# Mutating a nanobody against an S1 motif protein

The target is an S1 motif domain-containing protein from Halobacteroidaceae, possibly just one domain of it. Its binding site consists of strands and nearby loops, with a mix of hydrophobic and charged side chains.

Target sequence: MVEAGDVLEGIVLEVKEKTAVIKFGNKAIEAKVLVDLKVGERVKVKVKGFYNGQLVLKVLKRKDDSGLIDFRV

Starting nanobody (VHH): QVQLQESGGGLVQAGGSLRLSCAASGGSISNYAMAWFRQAPGKAREFAAGISSSGRITDYEDSVKGRFTISRDNAKNTMYLQMNSLKPEDTAVYYCAAEEQIIVTGGFHPGIFDYWGKGTQVTVSS

Numbering runs sequentially along each chain and follows no antibody scheme. Every structure and outcome here is computed, and none is confirmed by experiment.

At the start, binder CDR3 residues 101 to 105 form backbone hydrogen bonds with target V59, L34, L57, K32 and L55, respectively. CDR2 meets target K18, K32, L34 and D36. Each trial mutates the running best, and only improvements carry forward.

## Trial 1: G to E at position 50

Relative to the starting design, this mutation seems to disfavor predicted complex formation. Binder G50, in CDR2, only grazes target L34. The variant cannot be placed reliably, so poor room for a charged side chain is only a possible explanation.

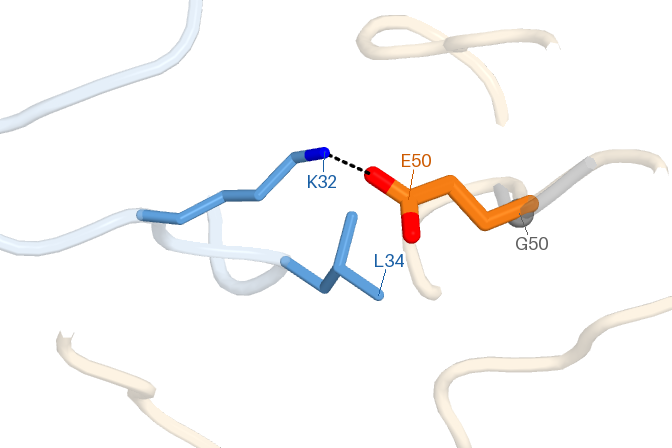
G to E at position 50 near target K32 and L34, with the old side chain gray, the new one orange and target residues blue. The close-ups each come from a single predicted structure, whose polar contacts are dashed; some don't hold up in repeat predictions, and the text doesn't count them.

## Trial 2: E to W at position 99, I to Y at position 103

The predicted effect of these mutations is weaker binding. Binder E99 forms a salt bridge with target K58, and I103 nestles against target I22, V33, L57 and V59. The variant's placement is uncertain; lost charge, aromatic bulk or both could be responsible.

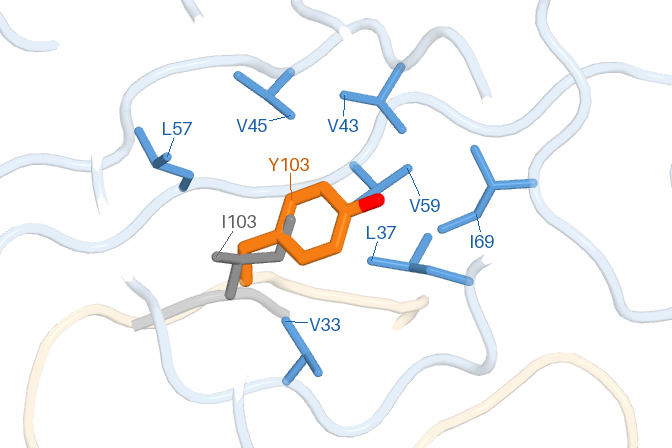
I to Y at position 103, with target V33, L57 and V59.

## Trial 3: G to N at position 111, D to K at position 114

After these mutations, the binder is expected to hold on about as tightly as the running best. Binder N111 gains packing against target Y51 while binder H109 loses it, and the charge reversal at 114 removes a salt bridge to target K48. That bridge may be dispensable, or the changes may offset each other.

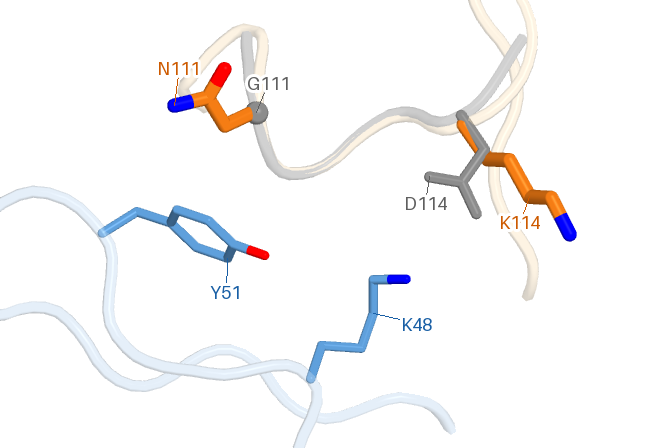
G to N at position 111 and D to K at position 114, with target K48 and Y51.

## Trial 4: R to Y at position 56, V to R at position 104

This pair is predicted to strongly disfavor complex formation. Binder R56 only brushes target D36, whereas V104 bonds to the backbone of target K32 and rests on target V56. A long, positive side chain may suit that spot poorly, but no dependable structure emerges and neither mutation is tested alone.

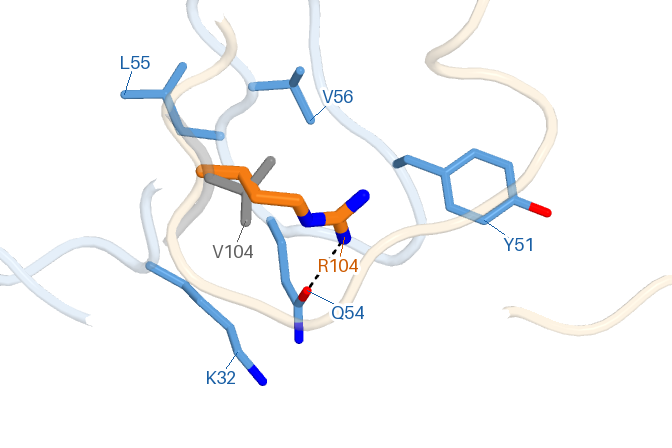
V to R at position 104, with target K32, Y51 and V56.

## Trial 5: I to Y at position 103, V to M at position 104

Binding is expected to get weaker. Both original residues pair with the target backbone, and both are beta-branched, a shape that favors an extended chain. Larger replacements may disturb this fit, although the variant's contacts are unresolved.

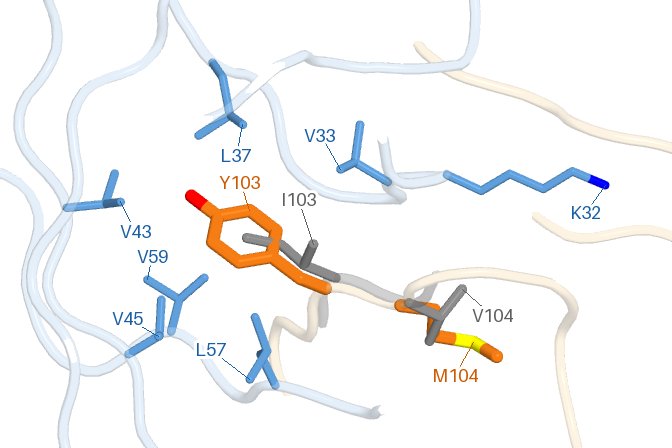
I to Y at position 103 and V to M at position 104, with target K32, V33, L57 and V59.

## Trial 6: S to T at position 52, I to L at position 57

The modelled binder holds on about as tightly as the running best. Binder T52 keeps contact with target L34, reaches target V35 and hydrogen-bonds to target D36. Leucine at 57, like isoleucine, only skims the surface. Extra contacts need not improve a design.

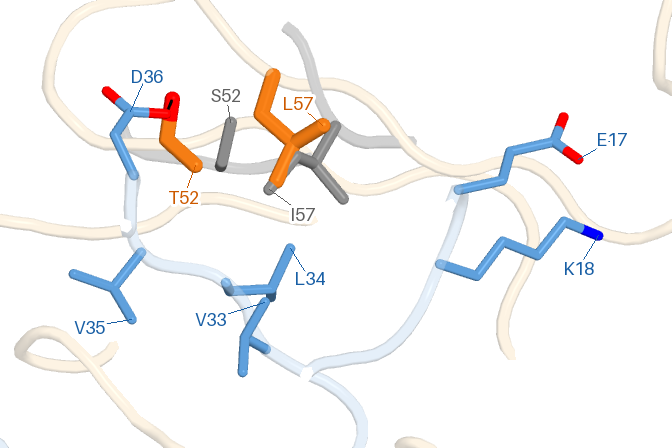
S to T at position 52 and I to L at position 57, with target L34, V35 and D36.

## Trial 7: E to Y at position 99

Relative to the running best, this mutation seems to disfavor the modelled complex, whose arrangement becomes uncertain. Tyrosine cannot reproduce the salt bridge to target K58. Together with the tryptophan in trial 2, this suggests that an acid suits the position better than an aromatic ring.

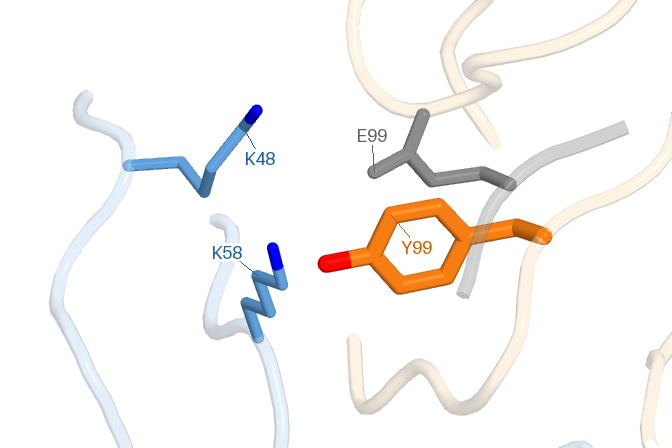
E to Y at position 99, with target K48 and K58.

## Trial 8: S to Y at position 52, I to V at position 103

The likely effect is weaker predicted binding. Tyrosine may crowd target L34, where serine sits, and valine may underfill the hydrophobic patch around binder I103. With no trustworthy placement, either explanation remains open.

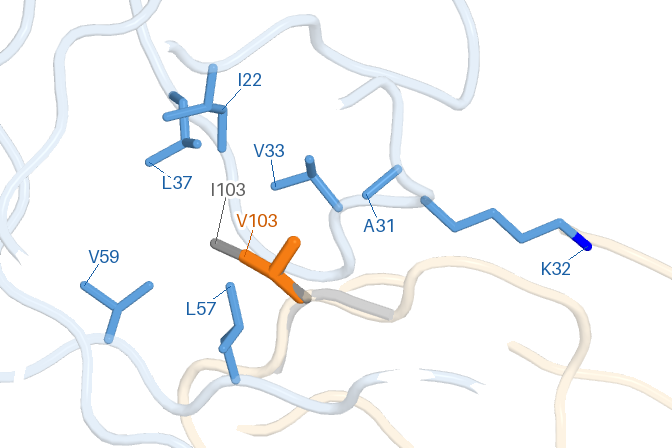
I to V at position 103, with target I22, V33, L57 and V59.

## Trial 9: S to H at position 52, G to N at position 111

After these mutations, the binder is predicted to hold on more loosely, with no clear docking arrangement. Asparagine at 111 appears tolerated in trial 3, so suspicion falls on histidine crowding target L34. Neither trial isolates the cause.

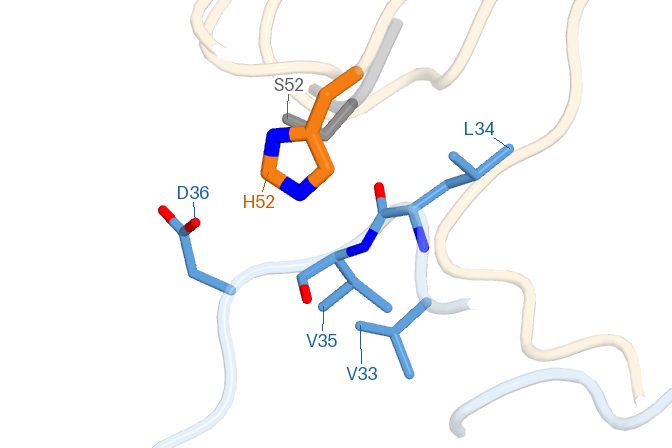
S to H at position 52, with target L34, V35 and D36.

## Trial 10: Q to E at position 101, G to N at position 107

This pair is predicted to favor complex formation, and both mutations carry forward. Binder E101 keeps its contacts with target V35 and V59 and adds a salt bridge to target R62. Position 107 goes from glancing contact to a backbone hydrogen bond with target Q54, and binder D59 gains a bridge to target K18. Either mutation could supply the benefit.

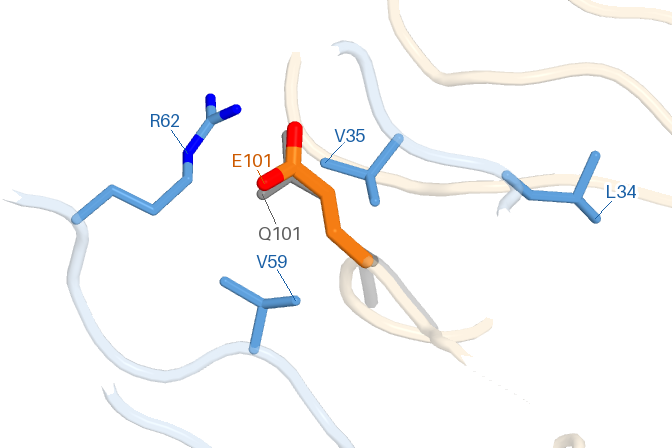
Q to E at position 101, with target V35, V59 and R62.

## Trial 11: I to L at position 112

The expected effect is weaker binding. Leucine still lies against target V56 and gains a backbone hydrogen bond to target K48. However, binder V104 loses its packing with target V56, and binder E101 its bridge to target R62. Moving a side-chain branch may shift the surrounding loop.

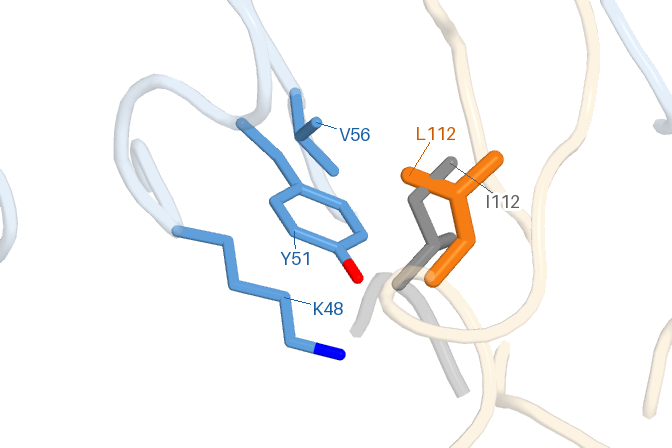
I to L at position 112, with target K48, Y51 and V56.

## Trial 12: I to T at position 57

After this mutation, the binder is predicted to hold on far more tightly, and it becomes the running best. Where isoleucine makes only faint contact, threonine hydrogen-bonds to target D36 through both backbone and side chain. A small hydroxyl-bearing residue plausibly suits this acidic loop better.

Nearby contacts also shift. Binder S52 trades target L34 for V35 and D36, binder D59 loses its bridges to target K18 and K32, and framework D62 pairs with target K18.

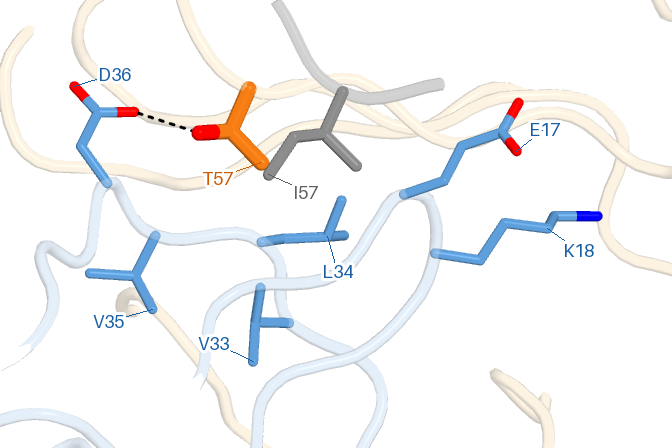
I to T at position 57, with target K18, V35 and D36.

## Trial 13: V to S at position 104

This mutation seems to leave predicted complex formation about the same. Serine keeps the backbone bond to target K32 but gives up packing with target V56. Among other shifts, binder T105 replaces N107 in bonding to target Q54. The backbone at 104 may matter more than valine's hydrophobic contact.

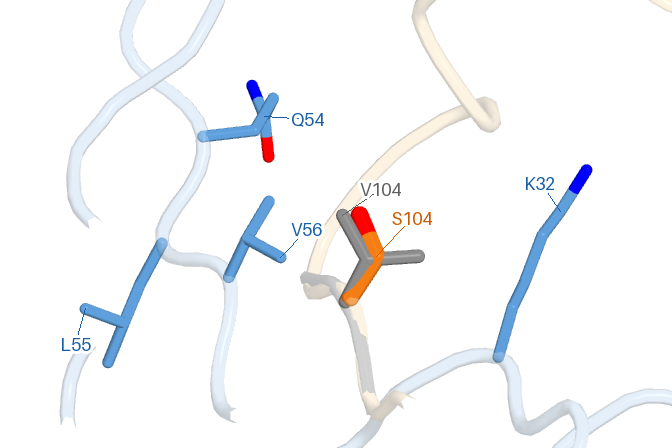
V to S at position 104, with target K32, Q54 and V56.

## Trial 14: E to Q at position 101

The predicted effect of this reversion is much weaker binding, which isolates the value of glutamate. Local contacts do not explain it: binder E101 no longer bridges to target R62 in the running best, and glutamine retains contact with target V35 and V59. Farther away, framework D62 and K65 lose their bridges to target K18 and E17. The negative charge may help orient the whole binder.

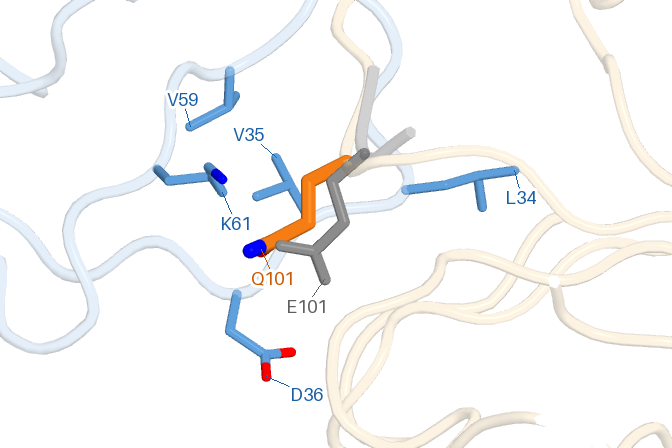
E to Q at position 101, with target V35, V59 and K61.

## Trial 15: I to Y at position 51, I to K at position 103

After these mutations, the binder is expected to hold on far more loosely, and its placement is unreliable. Binder I51 hardly meets target L34, while I103 sits among target I22, V33, V35, L57 and V59. Burying lysine there is probably costly, though tyrosine may also disturb the nanobody.

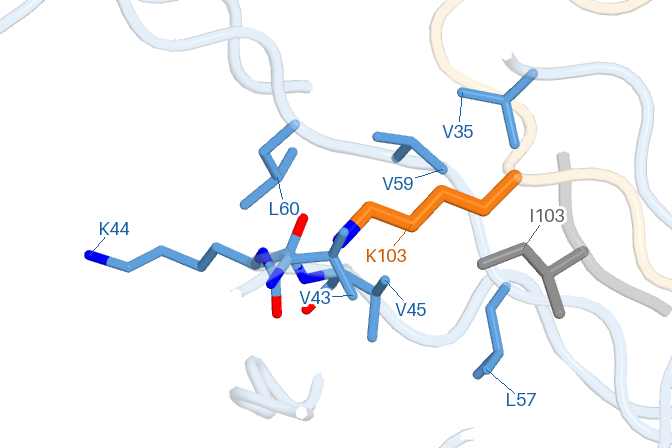
I to K at position 103, with the variant laid onto the earlier design's pose near target V35, L57 and V59.

## Trial 16: S to R at position 53, E to D at position 100

Relative to the running best, this pair seems to favor the modelled complex, and both mutations are kept. Binder D100 preserves packing against target K58 and adds a salt bridge to it. Position 53 has no stable target contact before or after. The bridge is a plausible contributor, but an indirect effect of arginine cannot be excluded.

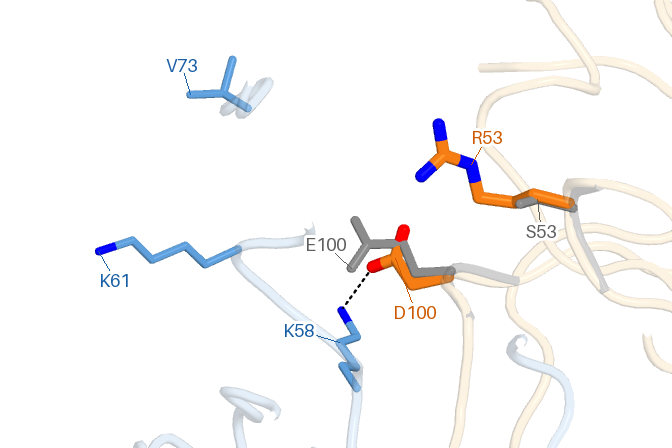
E to D at position 100 and S to R at position 53, with target K58, K61 and V73.

## Trial 17: T to R at position 105, I to W at position 112

Binding is predicted to get much weaker. Arginine keeps the backbone pairing with target L55 but loses threonine's packing and side-chain hydrogen bond there. Tryptophan spreads across target residues 48 to 51, while binder I102 loses packing with target L34 and binder N107 its bond to target Q54. The added bulk may unsettle CDR3 despite creating new contacts.

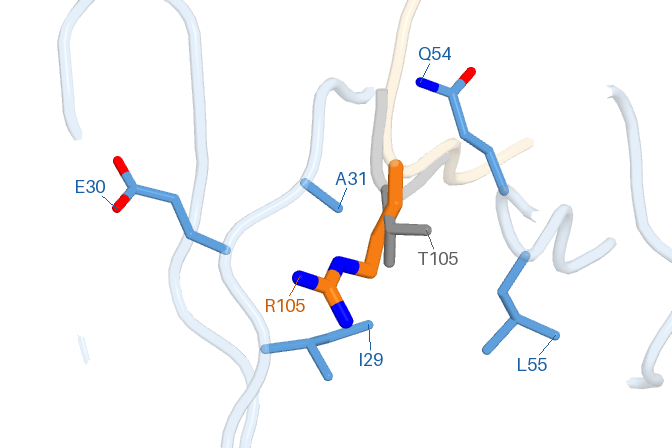
T to R at position 105, with target I29, A31 and L55.

## Trial 18: D to E at position 59

After this mutation, the modelled binder holds on about as tightly as the running best. The longer side chain settles against target K18 and L34, which aspartate only brushes, but forms no salt bridge. Aspartate stays.

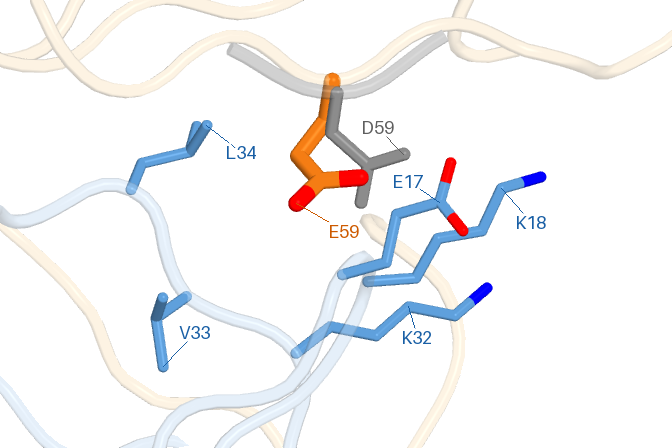
D to E at position 59, with target K18, K32 and L34.

## Trial 19: D to E at position 100, V to Y at position 104

This pair is predicted to strongly disfavor complex formation. Glutamate retains the bridge to target K58 here, so that bridge does not require aspartate. Tyrosine adds contacts with target Y51, Q54 and L55, but binder I102 loses both its backbone bond and its packing with target L34. The ring may push CDR3 out of place, although its effect is not isolated.

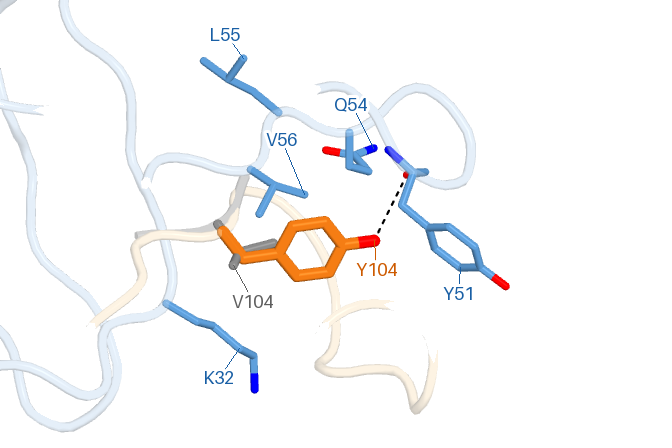
V to Y at position 104, with target Y51, Q54, L55 and V56.

## The overall best design

The design from trial 16 is the best, with far stronger predicted binding than the start. It carries S to R at position 53, I to T at position 57, E to D at position 100, Q to E at position 101 and G to N at position 107.

Final sequence: QVQLQESGGGLVQAGGSLRLSCAASGGSISNYAMAWFRQAPGKAREFAAGISRSGRTTDYEDSVKGRFTISRDNAKNTMYLQMNSLKPEDTAVYYCAAEDEIIVTGNFHPGIFDYWGKGTQVTVSS

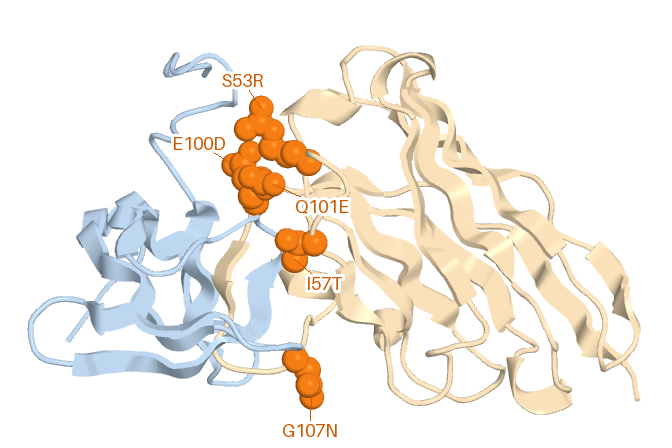
The final complex, with the target pale blue, the binder pale orange and side chains that differ from the start as orange spheres.

## What this target wants from a binder

The predictions favor a CDR3 whose residues 101 to 105 pair with the target backbone. Binder I102 covers target L34, I103 fills the hydrophobic patch of target I22, V33, L57 and V59, and T105 offers a hydroxyl to the backbone of target L55. Position 104 accepts a small residue, valine or serine.

They also favor acids at binder positions 99 to 101. In the final model, E99 and D100 pair with target K48 and K58, and single mutations support glutamate at both 99 and 101. In CDR2, small hydroxyl-bearing residues at 52, 54 and 57 engage target D36, with threonine at 57 giving the clearest gain.

The predictions argue against glutamate at binder position 50, aromatics at 99 and leucine at 112. Rings at 52, the tested replacements of I103, and larger side chains at 104, 105 or 112 also appear only in poorer designs, though always alongside a second mutation. Overall, the predictions favor preserving the fit of CDR3 and matching the polar residues around it over adding bulk to gain contacts.